# Nanobody variants against a MIP18 family-like protein

A loop phenylalanine, set among methionines, prolines and acidic side chains, marks the site on this target, a MIP18 family-like domain-containing protein from Bacteroidota. The binder is a nanobody (VHH). All structures and binding effects are computed predictions, with no experimental measurement behind them.

Target: MTFDENDKNYDFQRRAEMVLYEVMDPELMVNIIDLGLVYDIDFPAEDKVHVLMTLTSPFCPMGDAIKMGVTNALEKEFPEIEVEIELTFEPAWNYDFVSPEGMMELQNR

Starting nanobody: QLQLVESGGGLVQPGGSLRLSCEASGFTLSLYIVGWYRQAPGKQRELVAFITQVGSTFYADSVKGRFTISRDNAKNTVYLQMNSLRPEDTAIYYCAAWRFVGGEYEDYWGKGTPVTVSS

Folding the sequences together gives this model.
Amino acid sequence: MTFDENDKNYDFQRRAEMVLYEVMDPELMVNIIDLGLVYDIDFPAEDKVHVLMTLTSPFCPMGDAIKMGVTNALEKEFPEIEVEIELTFEPAWNYDFVSPEGMMELQNR
Amino acid sequence: QLQLVESGGGLVQPGGSLRLSCEASGFTLSLYIVGWYRQAPGKQRELVAFITQVGSTFYADSVKGRFTISRDNAKNTVYLQMNSLRPEDTAIYYCAAWRFVGGEYEDYWGKGTPVTVSS
């Protein structure tokens, strides 16, 4: 995922991405950025962050756990921010989305 | 019968405490991630806490510092200790257990235990 350096929210987007590296998929034990689960991060208002992301499976409780992790991480970095998470499976997740670092972690399991 | 049974709900005054229990029958709960959900009338169900097979715990910000999830594998039970309760904690609380096995997710849900926080 890459951000437009000319976007007024570029620095906020980079901060949000850095924080999301701390959010682990609790089944795979790889962070959600390296797994390629996060498609976009945007700030539609000064007090709102919107995360467009997917899951490795549409299984509801795992999705709830990951969304809790995302919300907690972003609220810690941006106090008083409203976190909006949009789940999409278009495109559906696949292994080509995994970063080299994420693939190394999956292979070391 | 494979089931989860919640208990410990009830009526409590603001600032009070309750301890919810989720006991599994017919399967070994220690093999599962276990979470507590709640649903207030007219609202969507939300995950408030979960605990992994290795004992790592996670909480929604709205309950962090007030609720504690724990597991007692010898009793096949997971607990939710709820302290400093507020009227907005009023909901039906559900226990759910899930894991990935044999190429698919396996899950169990309890029927819920009501919690009312009212002065």

Numbering runs sequentially along each chain, without an antibody scheme. Every swap is in the binder, and each candidate is compared with the baseline, the best design so far.

## 1. Q53P and S56Y

Neither Q53 nor S56, both in CDR2, touches the target consistently. The double variant is predicted to be strongly affinity-lowering, and no reliable complex emerges. Proline may distort the loop, but this candidate cannot separate the swaps.

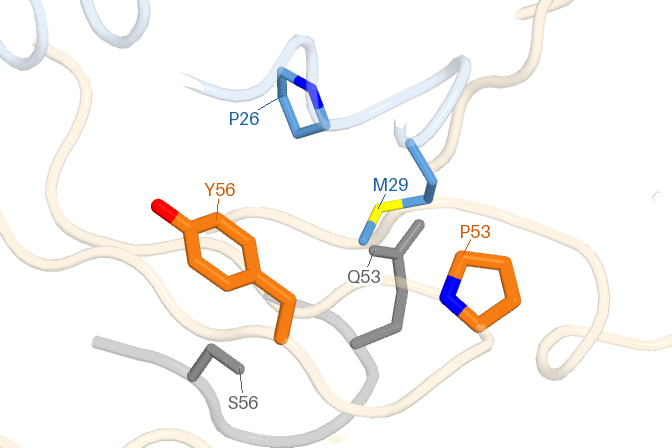
Q53P and S56Y near target P26 and M29, with old side chains gray, new ones orange and target residues blue. These views use one predicted model apiece and draw its polar contacts as dashes; the discussion ignores those that don't recur across predictions.

## 2. F58L

In CDR2, F58 only grazes target M68. Scoring F58L suggests much better binding, and it becomes the baseline. Leucine settles against this helix methionine, probably fitting where the larger, rigid ring cannot.

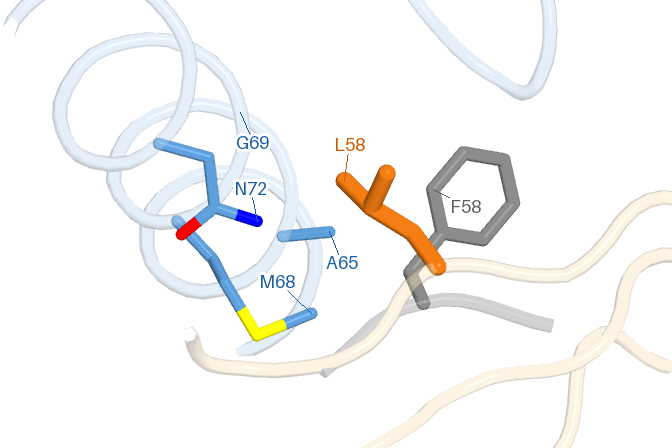
F58L near target A65, M68 and N72.

## 3. I33Y and Y105R

I33 in CDR1 rests on target P26, while Y105 in CDR3 covers target S57, F59 and M62. If the binder takes on both swaps, engagement is expected to be severely impaired. No dependable binding mode remains. Crowding at 33 or charge at 105 could be responsible.

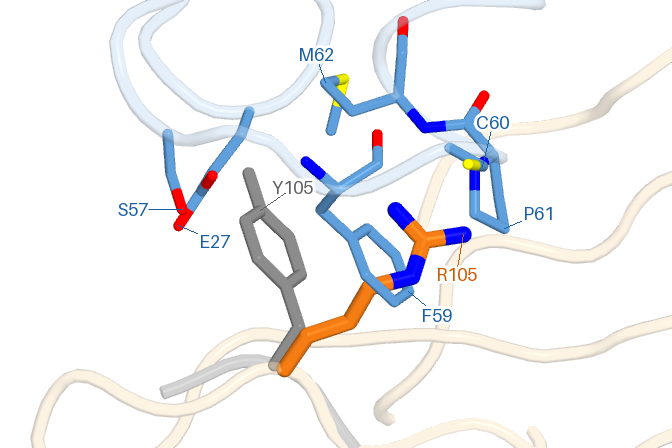
Y105R overlaid on the baseline pose, near target S57, F59 and M62.

## 4. L58V

Binder L58 lies against target M68. Variant L58V is modelled as affinity-lowering. Valine still reaches M68, though its shorter, beta-branched side chain may fit less snugly.

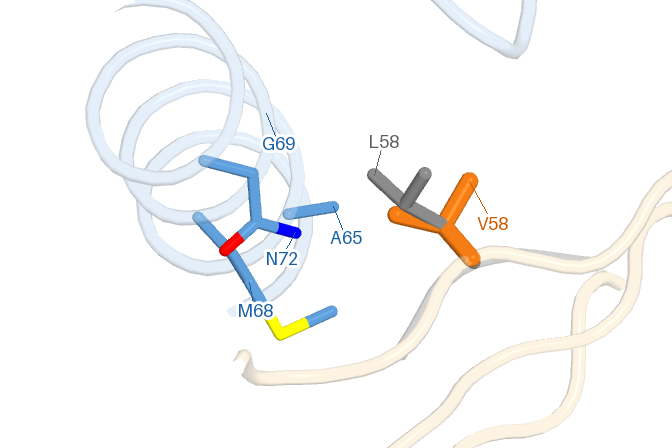
L58V near target A65, M68 and N72.

## 5. F100Y

F100 in CDR3 leans on target E27. Scoring F100Y predicts essentially unchanged binding, so the baseline stands. Tyrosine keeps the contact, and its hydroxyl apparently adds little.

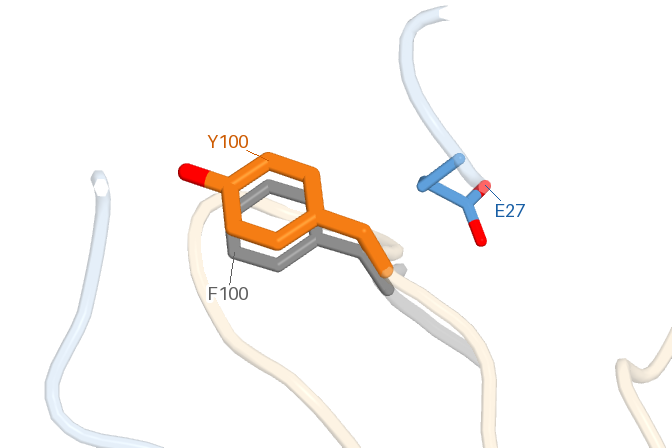
F100Y beside target E27.

## 6. I33M

Binder I33 contacts target P26. With I33M, engagement is expected to suffer greatly. The binder cannot be placed reliably, which may reflect a need for isoleucine's compact, branched shape.

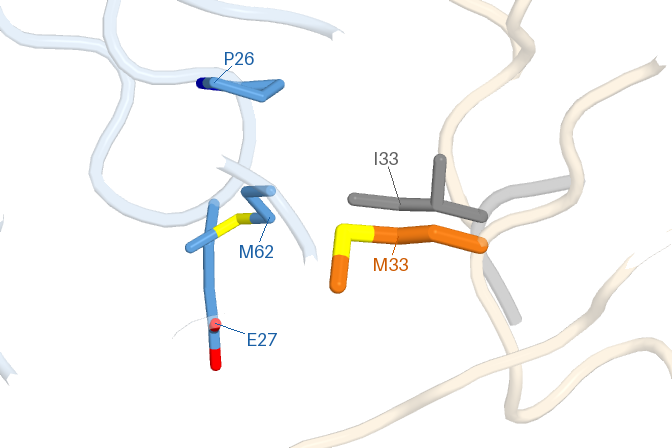
I33M near target P26, E27 and M62.

## 7. W98A and E106Q

In CDR3, W98 lies against target F59 and P61, while E106 only brushes F59. The variant is predicted to be strongly affinity-lowering, with no credible bound arrangement. Loss of the large ring is the likelier cause, although the pair does not isolate it.

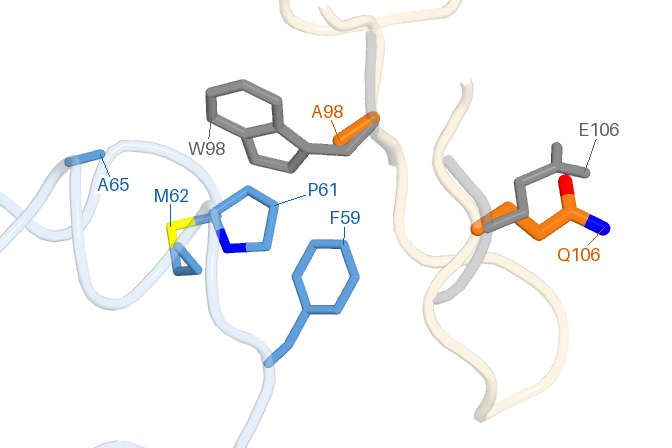
W98A and E106Q overlaid on the baseline pose, near target F59 and P61.

## 8. S56Y

Binder S56 has no consistent partner on the target. Scoring S56Y predicts better binding, and the swap joins the baseline. Tyrosine reaches target M24 and M29, and binder T52 now meets target P26. The ring probably covers a nonpolar patch beyond serine's reach. This also implicates Q53P in candidate 1.

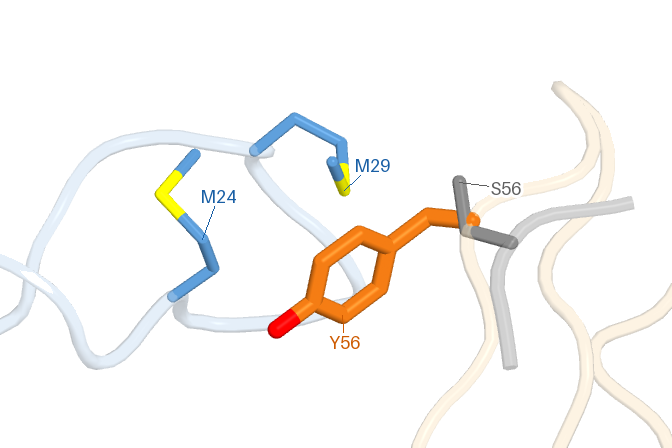
S56Y near target M24 and M29.

## 9. R99Y

R99 in CDR3 makes only glancing contact with target E27. If the binder takes on R99Y, engagement is expected to be sharply impaired. Tyrosine finds no stable target contact, and so small a change in contacts does not explain the loss.

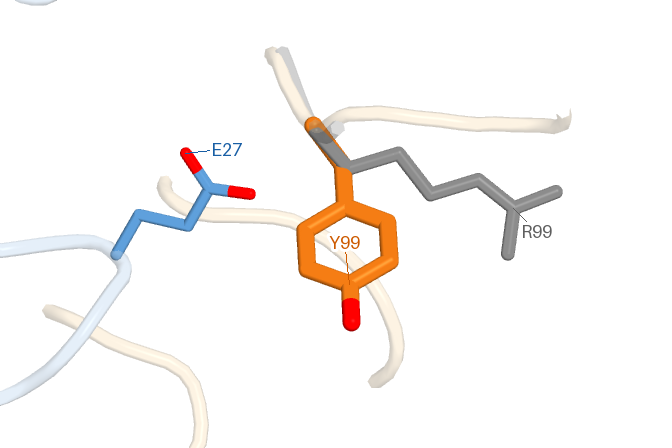
R99Y near target E27.

## 10. F100L

Binder F100 rests against target E27. Variant F100L is modelled as affinity-preserving and is not carried forward. Leucine hardly reaches E27, suggesting that the ring's packing contributes little.

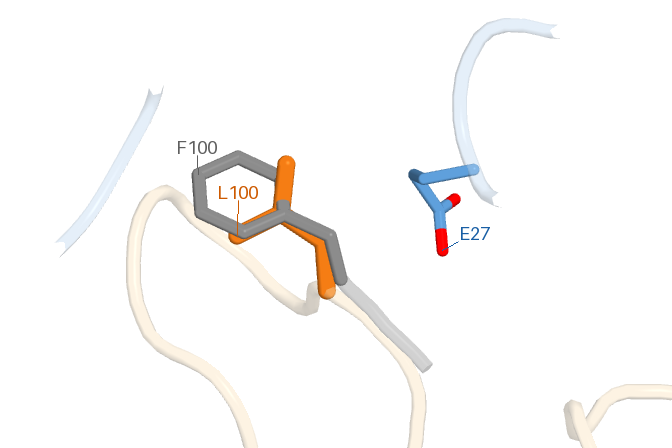
F100L beside target E27.

## 11. Y105R

Binder Y105 spans target S57, F59 and M62. Scoring Y105R predicts far poorer binding, without a trustworthy pose. A flexible, charged side chain is probably a poor substitute for a ring on this largely nonpolar surface.

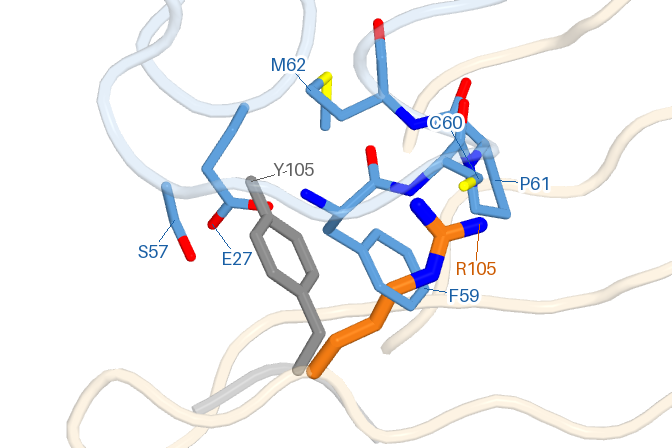
Y105R overlaid on the baseline pose, near target S57, F59 and M62.

## 12. W98G

Binder W98 covers target F59 and P61. With W98G, engagement is expected to be severely impaired. No convincing complex forms in the model. Glycine removes the whole side chain and may also loosen CDR3.

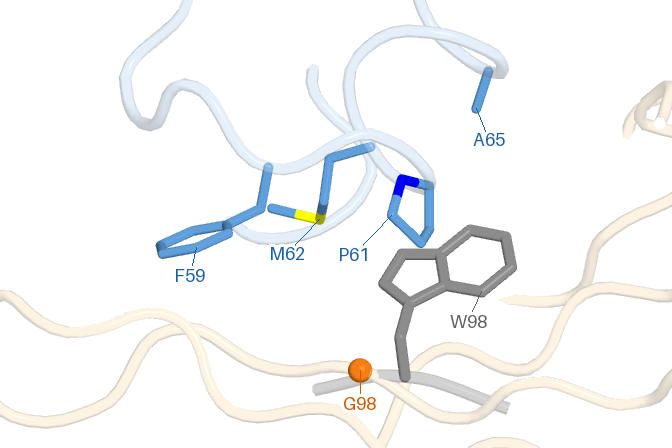
W98G near target F59, P61 and M62.

## 13. V54M

V54 in CDR2 skims target M29. Variant V54M is predicted to be affinity-preserving, leaving the baseline in place. Methionine makes no lasting contact, so the position appears peripheral.

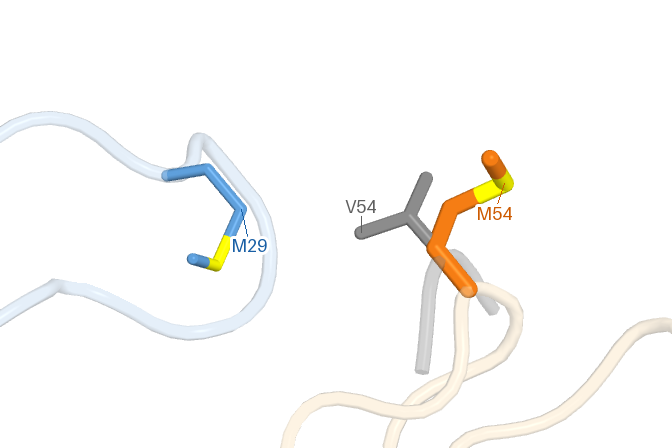
V54M near target M29.

## 14. I33V and L58F

In the baseline, binder I33 touches target P26 and E27, and L58 touches target M68. Scoring the pair predicts much poorer binding. The binder shifts, with V33 meeting target E27 and M62, and F58 meeting target D64, A65 and M68. Some contacts appear elsewhere, but framework residues Y37 and L47 lose target D64, including Y37's hydrogen bond. The displacement may explain the loss, though neither swap can be singled out.

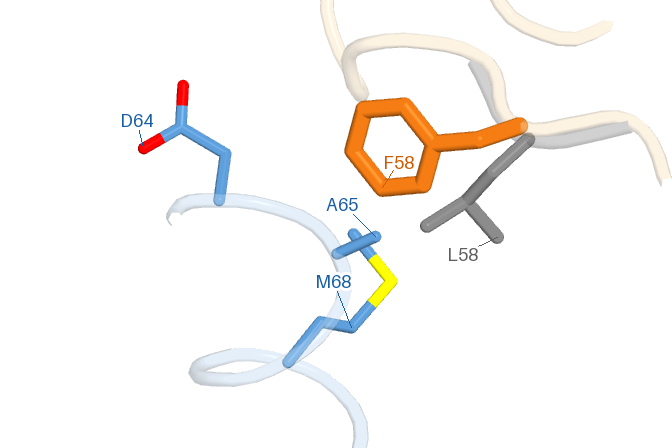
L58F near target D64, A65 and M68, with the old binder overlaid on the new pose.

## 15. F100R and Y105F

Binder F100 sits against target E27, and Y105 against target S57, F59 and M62. If the binder takes on both swaps, engagement is expected to be enhanced, and both enter the baseline. R100 retains the packing, forms a salt bridge with E27 and hydrogen-bonds to target T56. F105 keeps F59 and M62 while trading S57 for E27. Charge pairing plausibly helps, but this candidate cannot apportion the gain.

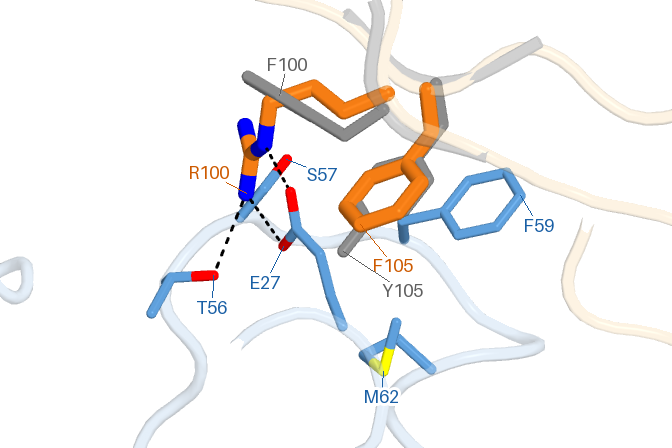
F100R and Y105F near target E27, T56, F59 and M62.

## 16. I33N and Y56W

Binder I33 contacts target P26 and E27, while Y56 contacts target M24 and M29. The variant is modelled as strongly affinity-lowering. N33 merely grazes target M62, and W56 trades M24 for P26. Among other rearrangements, binder R100 loses its hydrogen bond to target T56. Polarity at 33, bulk at 56 or both may be responsible.

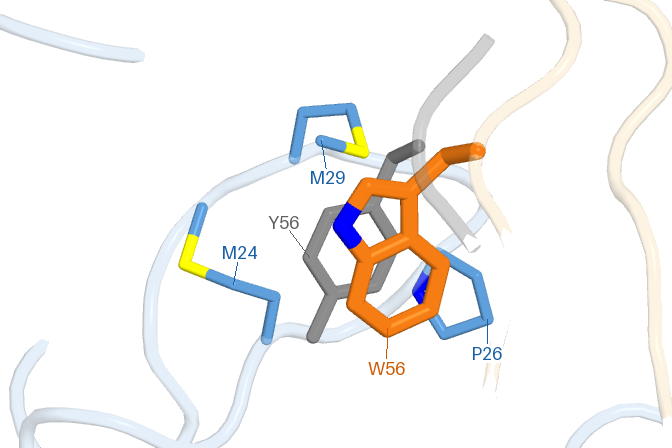
Y56W near target M24, P26 and M29.

## 17. W98F

Binder W98 rests on target F59 and P61. Scoring W98F predicts much poorer binding. Phenylalanine keeps P61 but exchanges F59 for M62, and binder Y37 loses its hold on target D64. An aromatic ring alone seems insufficient without tryptophan's breadth.

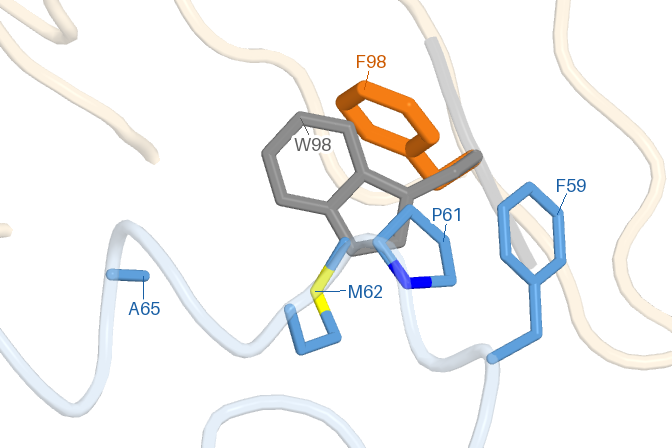
W98F near target F59, P61 and M62.

## 18. R100Y

Binder R100 pairs with target E27 and hydrogen-bonds to target T56. With R100Y, engagement is expected to be greatly impaired. Tyrosine touches target E27, S57 and F59 but makes neither polar interaction, and binder W98 and F105 lose some of their previous contacts. This supports a contribution from arginine in candidate 15, while Y105F remains untested alone.

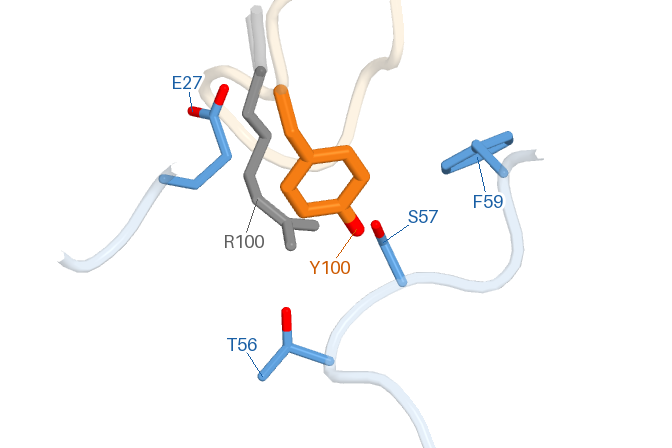
R100Y near target E27, T56, S57 and F59.

## The resulting design

Candidate 15 is the best overall, carrying S56Y, F58L, F100R and Y105F. It is predicted to bind far better than the starting nanobody, with a confidently modelled interface.

Final nanobody: QLQLVESGGGLVQPGGSLRLSCEASGFTLSLYIVGWYRQAPGKQRELVAFITQVGYTLYADSVKGRFTISRDNAKNTVYLQMNSLRPEDTAIYYCAAWRRVGGEFEDYWGKGTPVTVSS

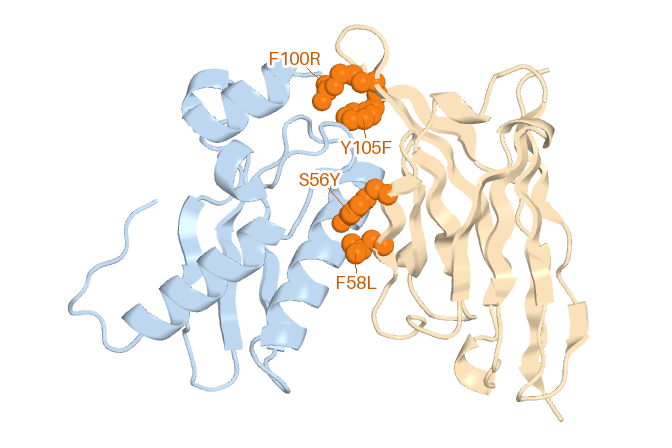
The final complex, with the target pale blue, the binder pale orange and side chains that differ from the start as orange spheres.

## What the predictions favor

The predictions favor closely fitted nonpolar side chains, supported by a charge pair. In CDR3, they prefer tryptophan at 98 against target F59 and P61, an aromatic ring at 105 against target F59 and M62, and arginine at 100 facing target E27 and T56. Elsewhere they favor isoleucine at 33 on target P26 and E27, tyrosine at 56 across target M24 and M29, and leucine at 58 on target M68. Binder Y37, L47, F50 and Y59 also contact the target's helical surface, although no swap tests them.

Changes to avoid include smaller residues at 98, arginine at 105, methionine at 33, phenylalanine or valine at 58, and probably proline at 53. Replacing arginine with tyrosine at 99 or 100 is also disfavored. Methionine is tolerated at 54, but at the main packing positions the predictions call for a particular size and shape as well as hydrophobicity.